Terpredoxin is a small iron-sulfur electron carrier from Pseudomonas. The site on it combined a helical stretch, neighbouring loops and the exposed face of several strands.

Target sequence: MPRVVFIDEQSGEYAVDAQDGQSLMEVATQNGVPGIVAECGGSCVCATCRIEIEDAWVEIVGEANPDENDLLQSTGEPMTAGTRLSCQVFIDPSMDGLIVRVPLPA

Starting nanobody (VHH): QVQLVESGGGLVQAGGSLRLSCAASGFTVRDNTMAWYRQAPGKEREWVAAIYVYGGTIKYADSVKGRFTISRDNAKNTVYLQMNSLKPEDTAVYYCYVVVDRLYWGQGTQVTVSA

Predicted structure:
Amino acid sequence: MPRVVFIDEQSGEYAVDAQDGQSLMEVATQNGVPGIVAECGGSCVCATCRIEIEDAWVEIVGEANPDENDLLQSTGEPMTAGTRLSCQVFIDPSMDGLIVRVPLPA
Amino acid sequence: QVQLVESGGGLVQAGGSLRLSCAASGFTVRDNTMAWYRQAPGKEREWVAAIYVYGGTIKYADSVKGRFTISRDNAKNTVYLQMNSLKPEDTAVYYCYVVVDRLYWGQGTQVTVSA
């Protein structure tokens, strides 16, 4: 089972076991990780599940698709190479040890 | 009980080489993703290289590709960073890290590259 560490500057670290095929949003909400709101329930119509993939993991996780990228840009907030929507990142075995940063609420 | 101890830093002239070591205890380097980061004075800590538990995949930051090599010796429970063709901009404190039950950092080792 892939291990995922969510880092929230306010609440600390949340190390959780994920299952292949789960989204990061599902993993976070099922394990009580604060700061991932998921207002749209993962339908990719809101930006409330925004996360930052740790630099070491950006290439492993891969790029956002165009719909996700458009939604992320619509907020007007600065983006990095690691900026993703947690509902669009799906766990697989290559992600064992993945580090995800949960940004502070706007 | 997880500990990471970096060593091998020092002063070297541009174009030179150094090999950093990260001696690990409390976990096995074979079974965990390990990475090197560095932090120059007044800058944010930046990722340098990683060796991933899955498939033994290895990745490097663009700034060090072709010059640095990460490796591990499972028998010695140690991760290495071979740094060749060093440049003054490589001057930093170098840290190794691991994810086990949480994220752990070493104390760091200073690398200084003179022009």

Residues are numbered sequentially along each chain, not by an antibody scheme. All structures and binding effects here were predicted by computation, and none was measured.

At the start, the binder's CDR1 and CDR2 lay against target Trp57, Ile60 and the loop around Asp96, while CDR3 covered target Val5 and Ile99. Framework Tyr37 hydrogen-bonded to target Glu54, and framework Trp47 rested on target Asp55 and Ala56.

T33S, in CDR1, scored above the starting design and became the running best. Like the threonine, serine packed against target Trp57 and hydrogen-bonded to the backbone of Asp96. The methyl group was evidently dispensable, though the unchanged contacts did not explain the gain.

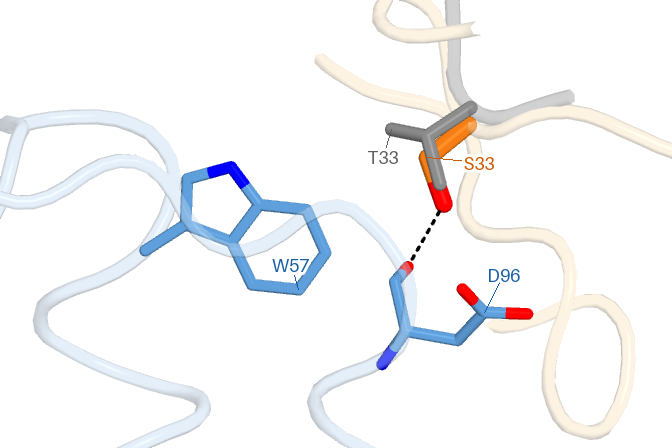
T33S beside target Trp57 and Asp96, with the old side chain gray, the new one orange and target residues blue. Throughout, dashed lines are the polar contacts of just the one model drawn; some don't hold up in repeat predictions, and the text doesn't count them.

Y54N+R102Y scored far below the running best. Binder Tyr54, in CDR2, had packed on target Pro93 and Ser94, while CDR3's Arg102 only grazed target Glu13 and Ala15. The mutant could not be placed reliably. Losing a ring against proline was a plausible cause, but neither substitution was tested alone.

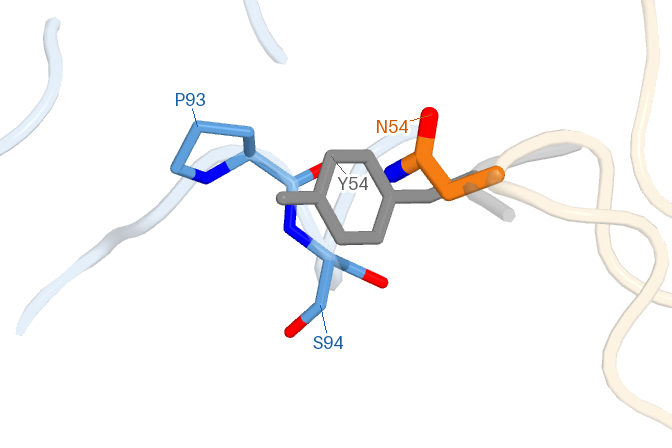
Y54N laid onto the earlier pose, near target Pro93 and Ser94.

V53N+Y97E came out above the running best and was carried forward. In CDR2, Asn53 hydrogen-bonded to target Asp96, where valine had merely packed, and an amide is a natural partner for that acidic residue. In CDR3, Glu97 kept little of the tyrosine's contact with target Ile99. The pair won despite losing the hydrogen bonds from binder Asp31 and Asn32 to target Arg3, and from binder Ser33 to Asp96. The credit could not be divided between the two substitutions.

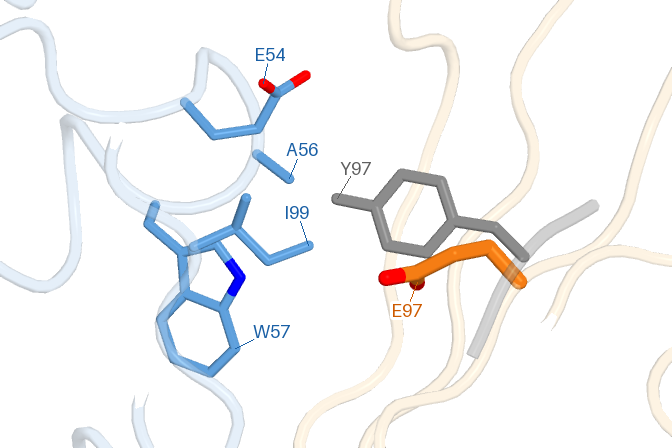
Y97E with target Glu54, Ala56, Trp57 and Ile99.

S33N+L103F fell far below the running best. Binder Ser33 had sat against target Trp57, and CDR3's Leu103 against target Glu13. Both replacements were larger, so crowding was possible, but no dependable pose emerged to show it.

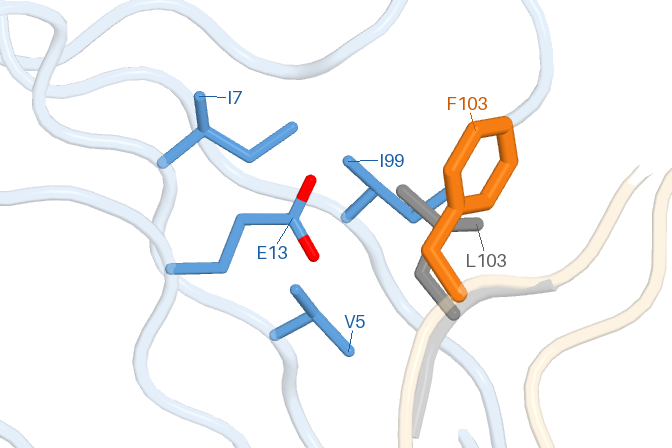
L103F overlaid on the earlier pose, with target Val5, Ile7, Glu13 and Ile99.

With Y52G, the design scored far below the running best. This CDR2 tyrosine had packed on target Trp57 and Ile60 while hydrogen-bonding to the backbone of Ala56. Glycine offers neither ring nor hydroxyl, and the lack of a credible pose suggested that Tyr52 was an anchor.

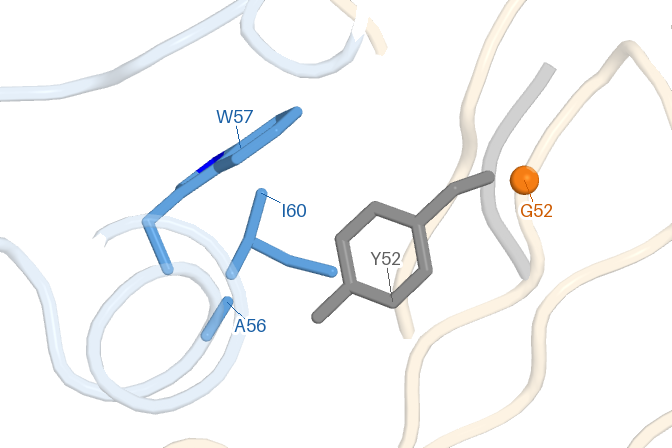
Y52G on the earlier pose, beside target Ala56, Trp57 and Ile60.

Y52F+L103Y also landed far below, and its placement was uncertain. Phenylalanine kept the ring at binder position 52 but lacked a hydroxyl to offer target Ala56. Tyrosine added bulk where Leu103 had met target Glu13. Either could have been responsible.

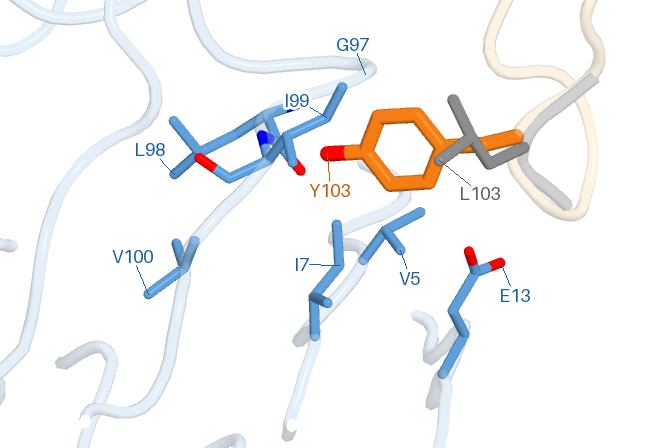
L103Y superimposed on the earlier pose, near target Val5, Ile7, Glu13 and Ile99.

Y52W+Y54R scored far below the running best. Tryptophan put a larger, differently shaped ring where tyrosine had fitted against target Trp57 and Ile60, and arginine replaced the flat ring on Pro93 with a flexible, charged chain. No convincing complex was predicted, hinting that large side chains alone were not enough here.

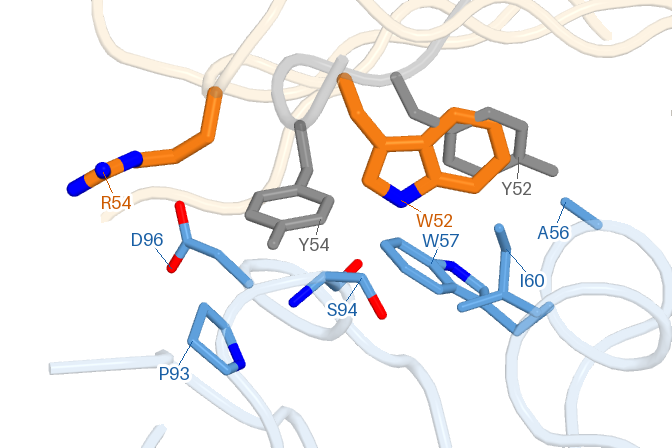
Y52W+Y54R with target Ala56, Trp57, Ile60, Pro93, Ser94 and Asp96.

The CDR3 mutant V99S+L103F finished far below the running best, without a reliable pose. Binder Val99 had packed on target Val5, Gly97 and Ile99, a largely nonpolar patch that a small, polar serine would be expected to cover poorly. Phenylalanine also replaced the leucine against target Glu13 again, so serine could not take all the blame.

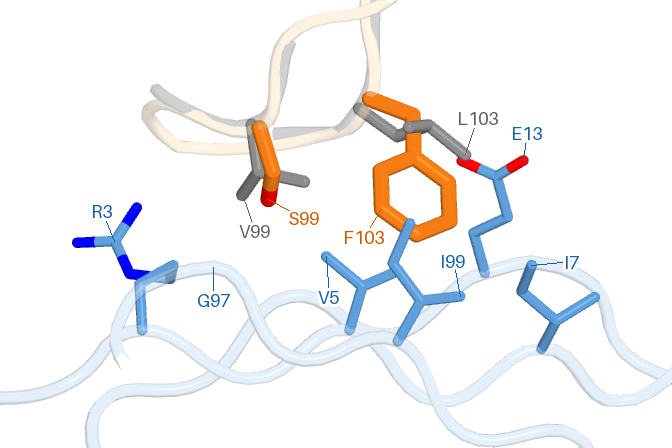
V99S+L103F laid onto the earlier pose, with target Arg3, Val5, Ile7, Glu13, Gly97 and Ile99.

K59Y+D101Y scored far below as well. CDR2's Lys59 had formed a salt bridge with target Glu59, which neutral tyrosine cannot reproduce. CDR3's Asp101 had made a backbone hydrogen bond to target Arg3. The mutant gave no trustworthy pose, and removing charges that complemented the target may have been the reason.

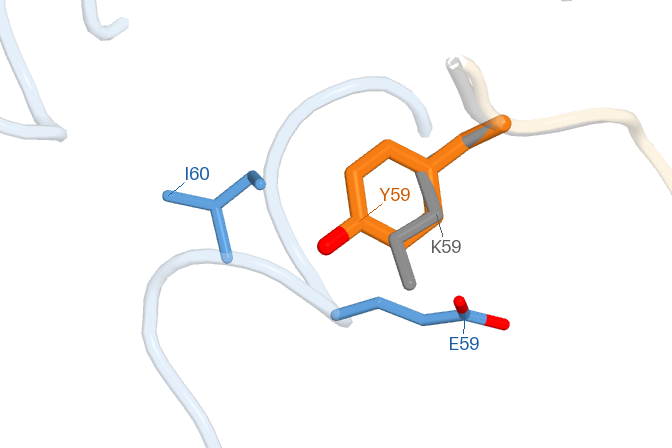
K59Y overlaid on the earlier pose, next to target Glu59 and Ile60.

D101L on its own ended far below the running best. The backbone hydrogen bond to target Arg3 disappeared, and leucine only brushed target Ala15. Binder Asn32 regained its bond to Arg3, but that did not compensate. Although the lost bond involved backbone, the aspartate may have helped by shaping the loop or by keeping a negative charge near the arginine.

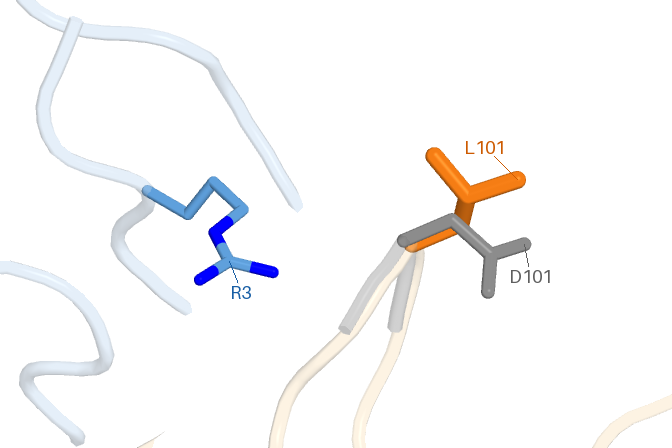
D101L near target Arg3.

R30E+N32Y, in CDR1, scored above the running best and took its place. Neither position had a lasting contact with the target before or after, so the contacts offered no explanation. An indirect effect on loop shape or charge was possible.

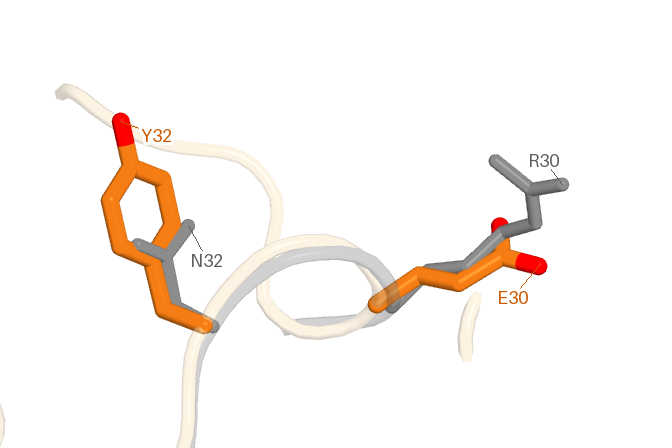
R30E+N32Y, with no target residue close enough to be drawn.

Y52L+Y54T dropped far below the new running best and could not be positioned with confidence. Leucine stayed hydrophobic but could not supply the side-chain hydrogen bond to target Ala56, and threonine offered much less surface to target Pro93 and Ser94. The result again pointed to one or both CDR2 tyrosines mattering.

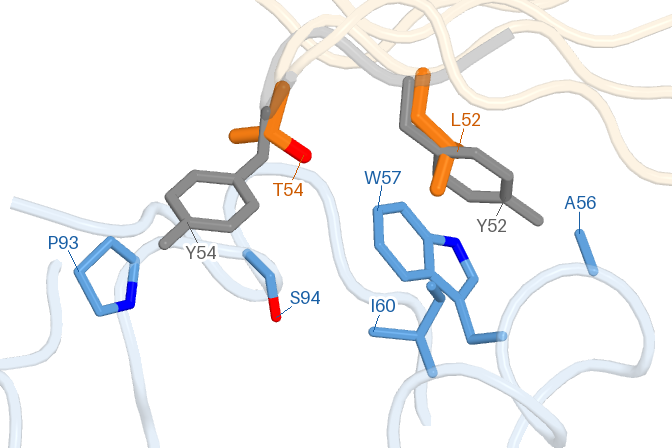
Y52L+Y54T with target Ala56, Trp57, Ile60, Pro93 and Ser94.

S33L scored far below the running best. Leucine might look like a good partner for target Trp57, which the serine had packed against, but no reliable pose was found. The likely inference was that this spot had little room for a larger side chain.

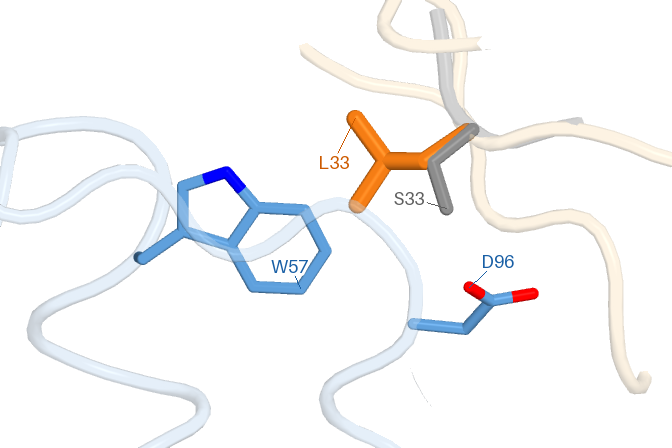
S33L on the earlier pose, beside target Trp57 and Asp96.

For S33R+Y52F, the outcome was again far below, with the binding position unresolved. Arginine brought a long, charged side chain to the serine's place by target Trp57, while phenylalanine removed the hydroxyl available to target Ala56. Any attraction to nearby target Asp96 did not rescue the pair.

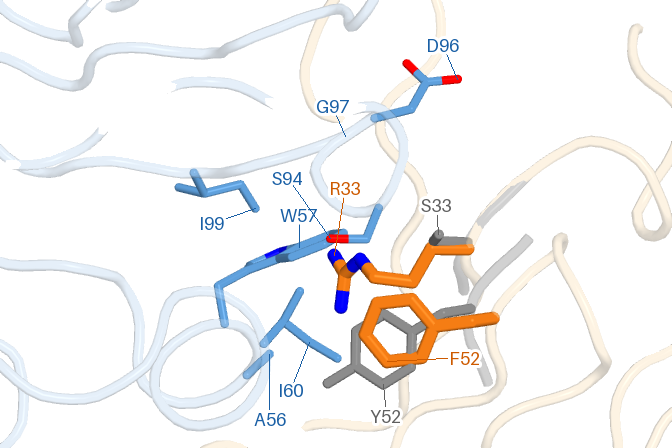
S33R+Y52F superimposed on the earlier pose, with target Ala56, Trp57, Ile60 and Asp96.

V100D+L103N came in far below the running best. Binder Val100 had only skimmed target Arg3, and Leu103 had packed on target Glu13. Both replacements could in principle make polar contacts there, yet no dependable pose resulted. Losing nonpolar CDR3 side chains may have cost packing or loop structure.

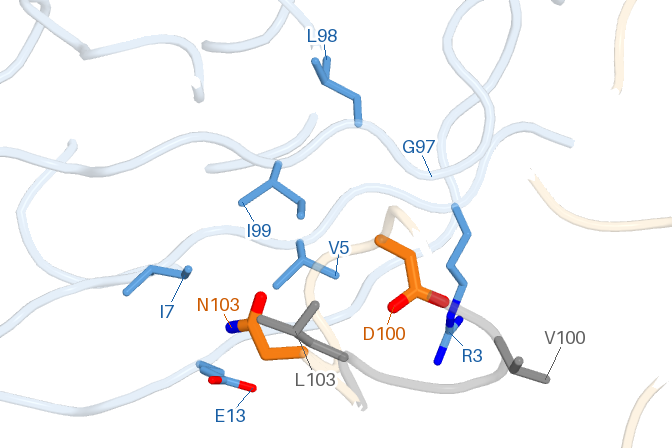
V100D+L103N laid onto the earlier pose, near target Arg3, Val5, Ile7, Glu13 and Ile99.

S33N, this time alone, scored far below the running best. Asparagine still packed on target Trp57 and even restored the hydrogen bond to the backbone of Asp96, but binder Asn53 lost its own bond to Asp96. That trade suggested that a larger residue at position 33 disturbed its CDR2 neighbour.

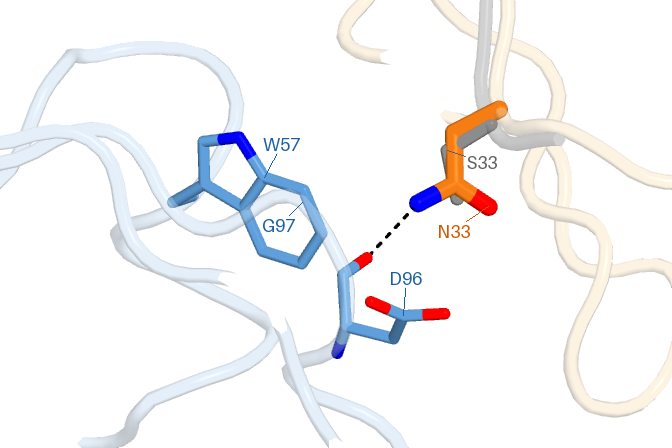
S33N with target Trp57, Asp96 and Gly97.

The best design overall carried R30E+N32Y+T33S+V53N+Y97E. It scored far above the start, and its interface was predicted with confidence.

Final sequence: QVQLVESGGGLVQAGGSLRLSCAASGFTVEDYSMAWYRQAPGKEREWVAAIYNYGGTIKYADSVKGRFTISRDNAKNTVYLQMNSLKPEDTAVYYCEVVVDRLYWGQGTQVTVSA

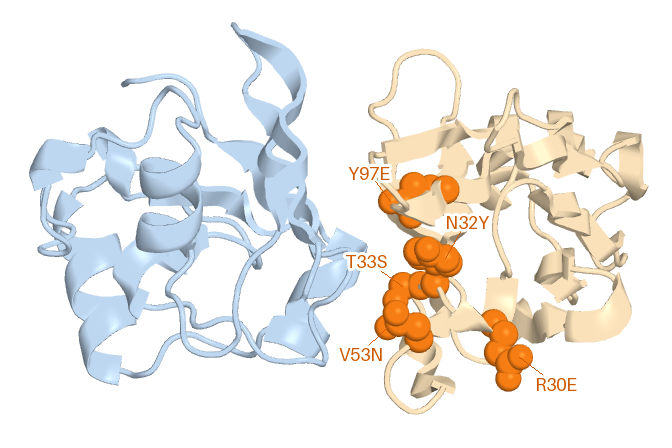
The final complex, with the target pale blue, the binder pale orange and side chains that differ from the start as orange spheres.

For this target, the predictions favored binder Tyr52 packed on target Trp57 and Ile60 and bonded to Ala56, with a small serine at binder position 33. They also favored Asp101 near target Arg3. Support from paired substitutions was less direct, but pointed to a hydrogen-bonding Asn53 at target Asp96, an aromatic Tyr54 on Pro93, a positive Lys59 opposite Glu59, and aliphatic Val99 and Leu103 on the strands. Framework Tyr37 and Trp47 held their contacts with target Glu54 through Ala56, but were never varied.

The changes to avoid, by these predictions, were larger side chains at binder position 33, stripping away Tyr52, and putting a hydrophobic residue in place of Asp101. Every pair that altered binder Tyr52, Tyr54, Lys59, Val99 or Leu103 also fared badly, so those residues looked safest left as they were.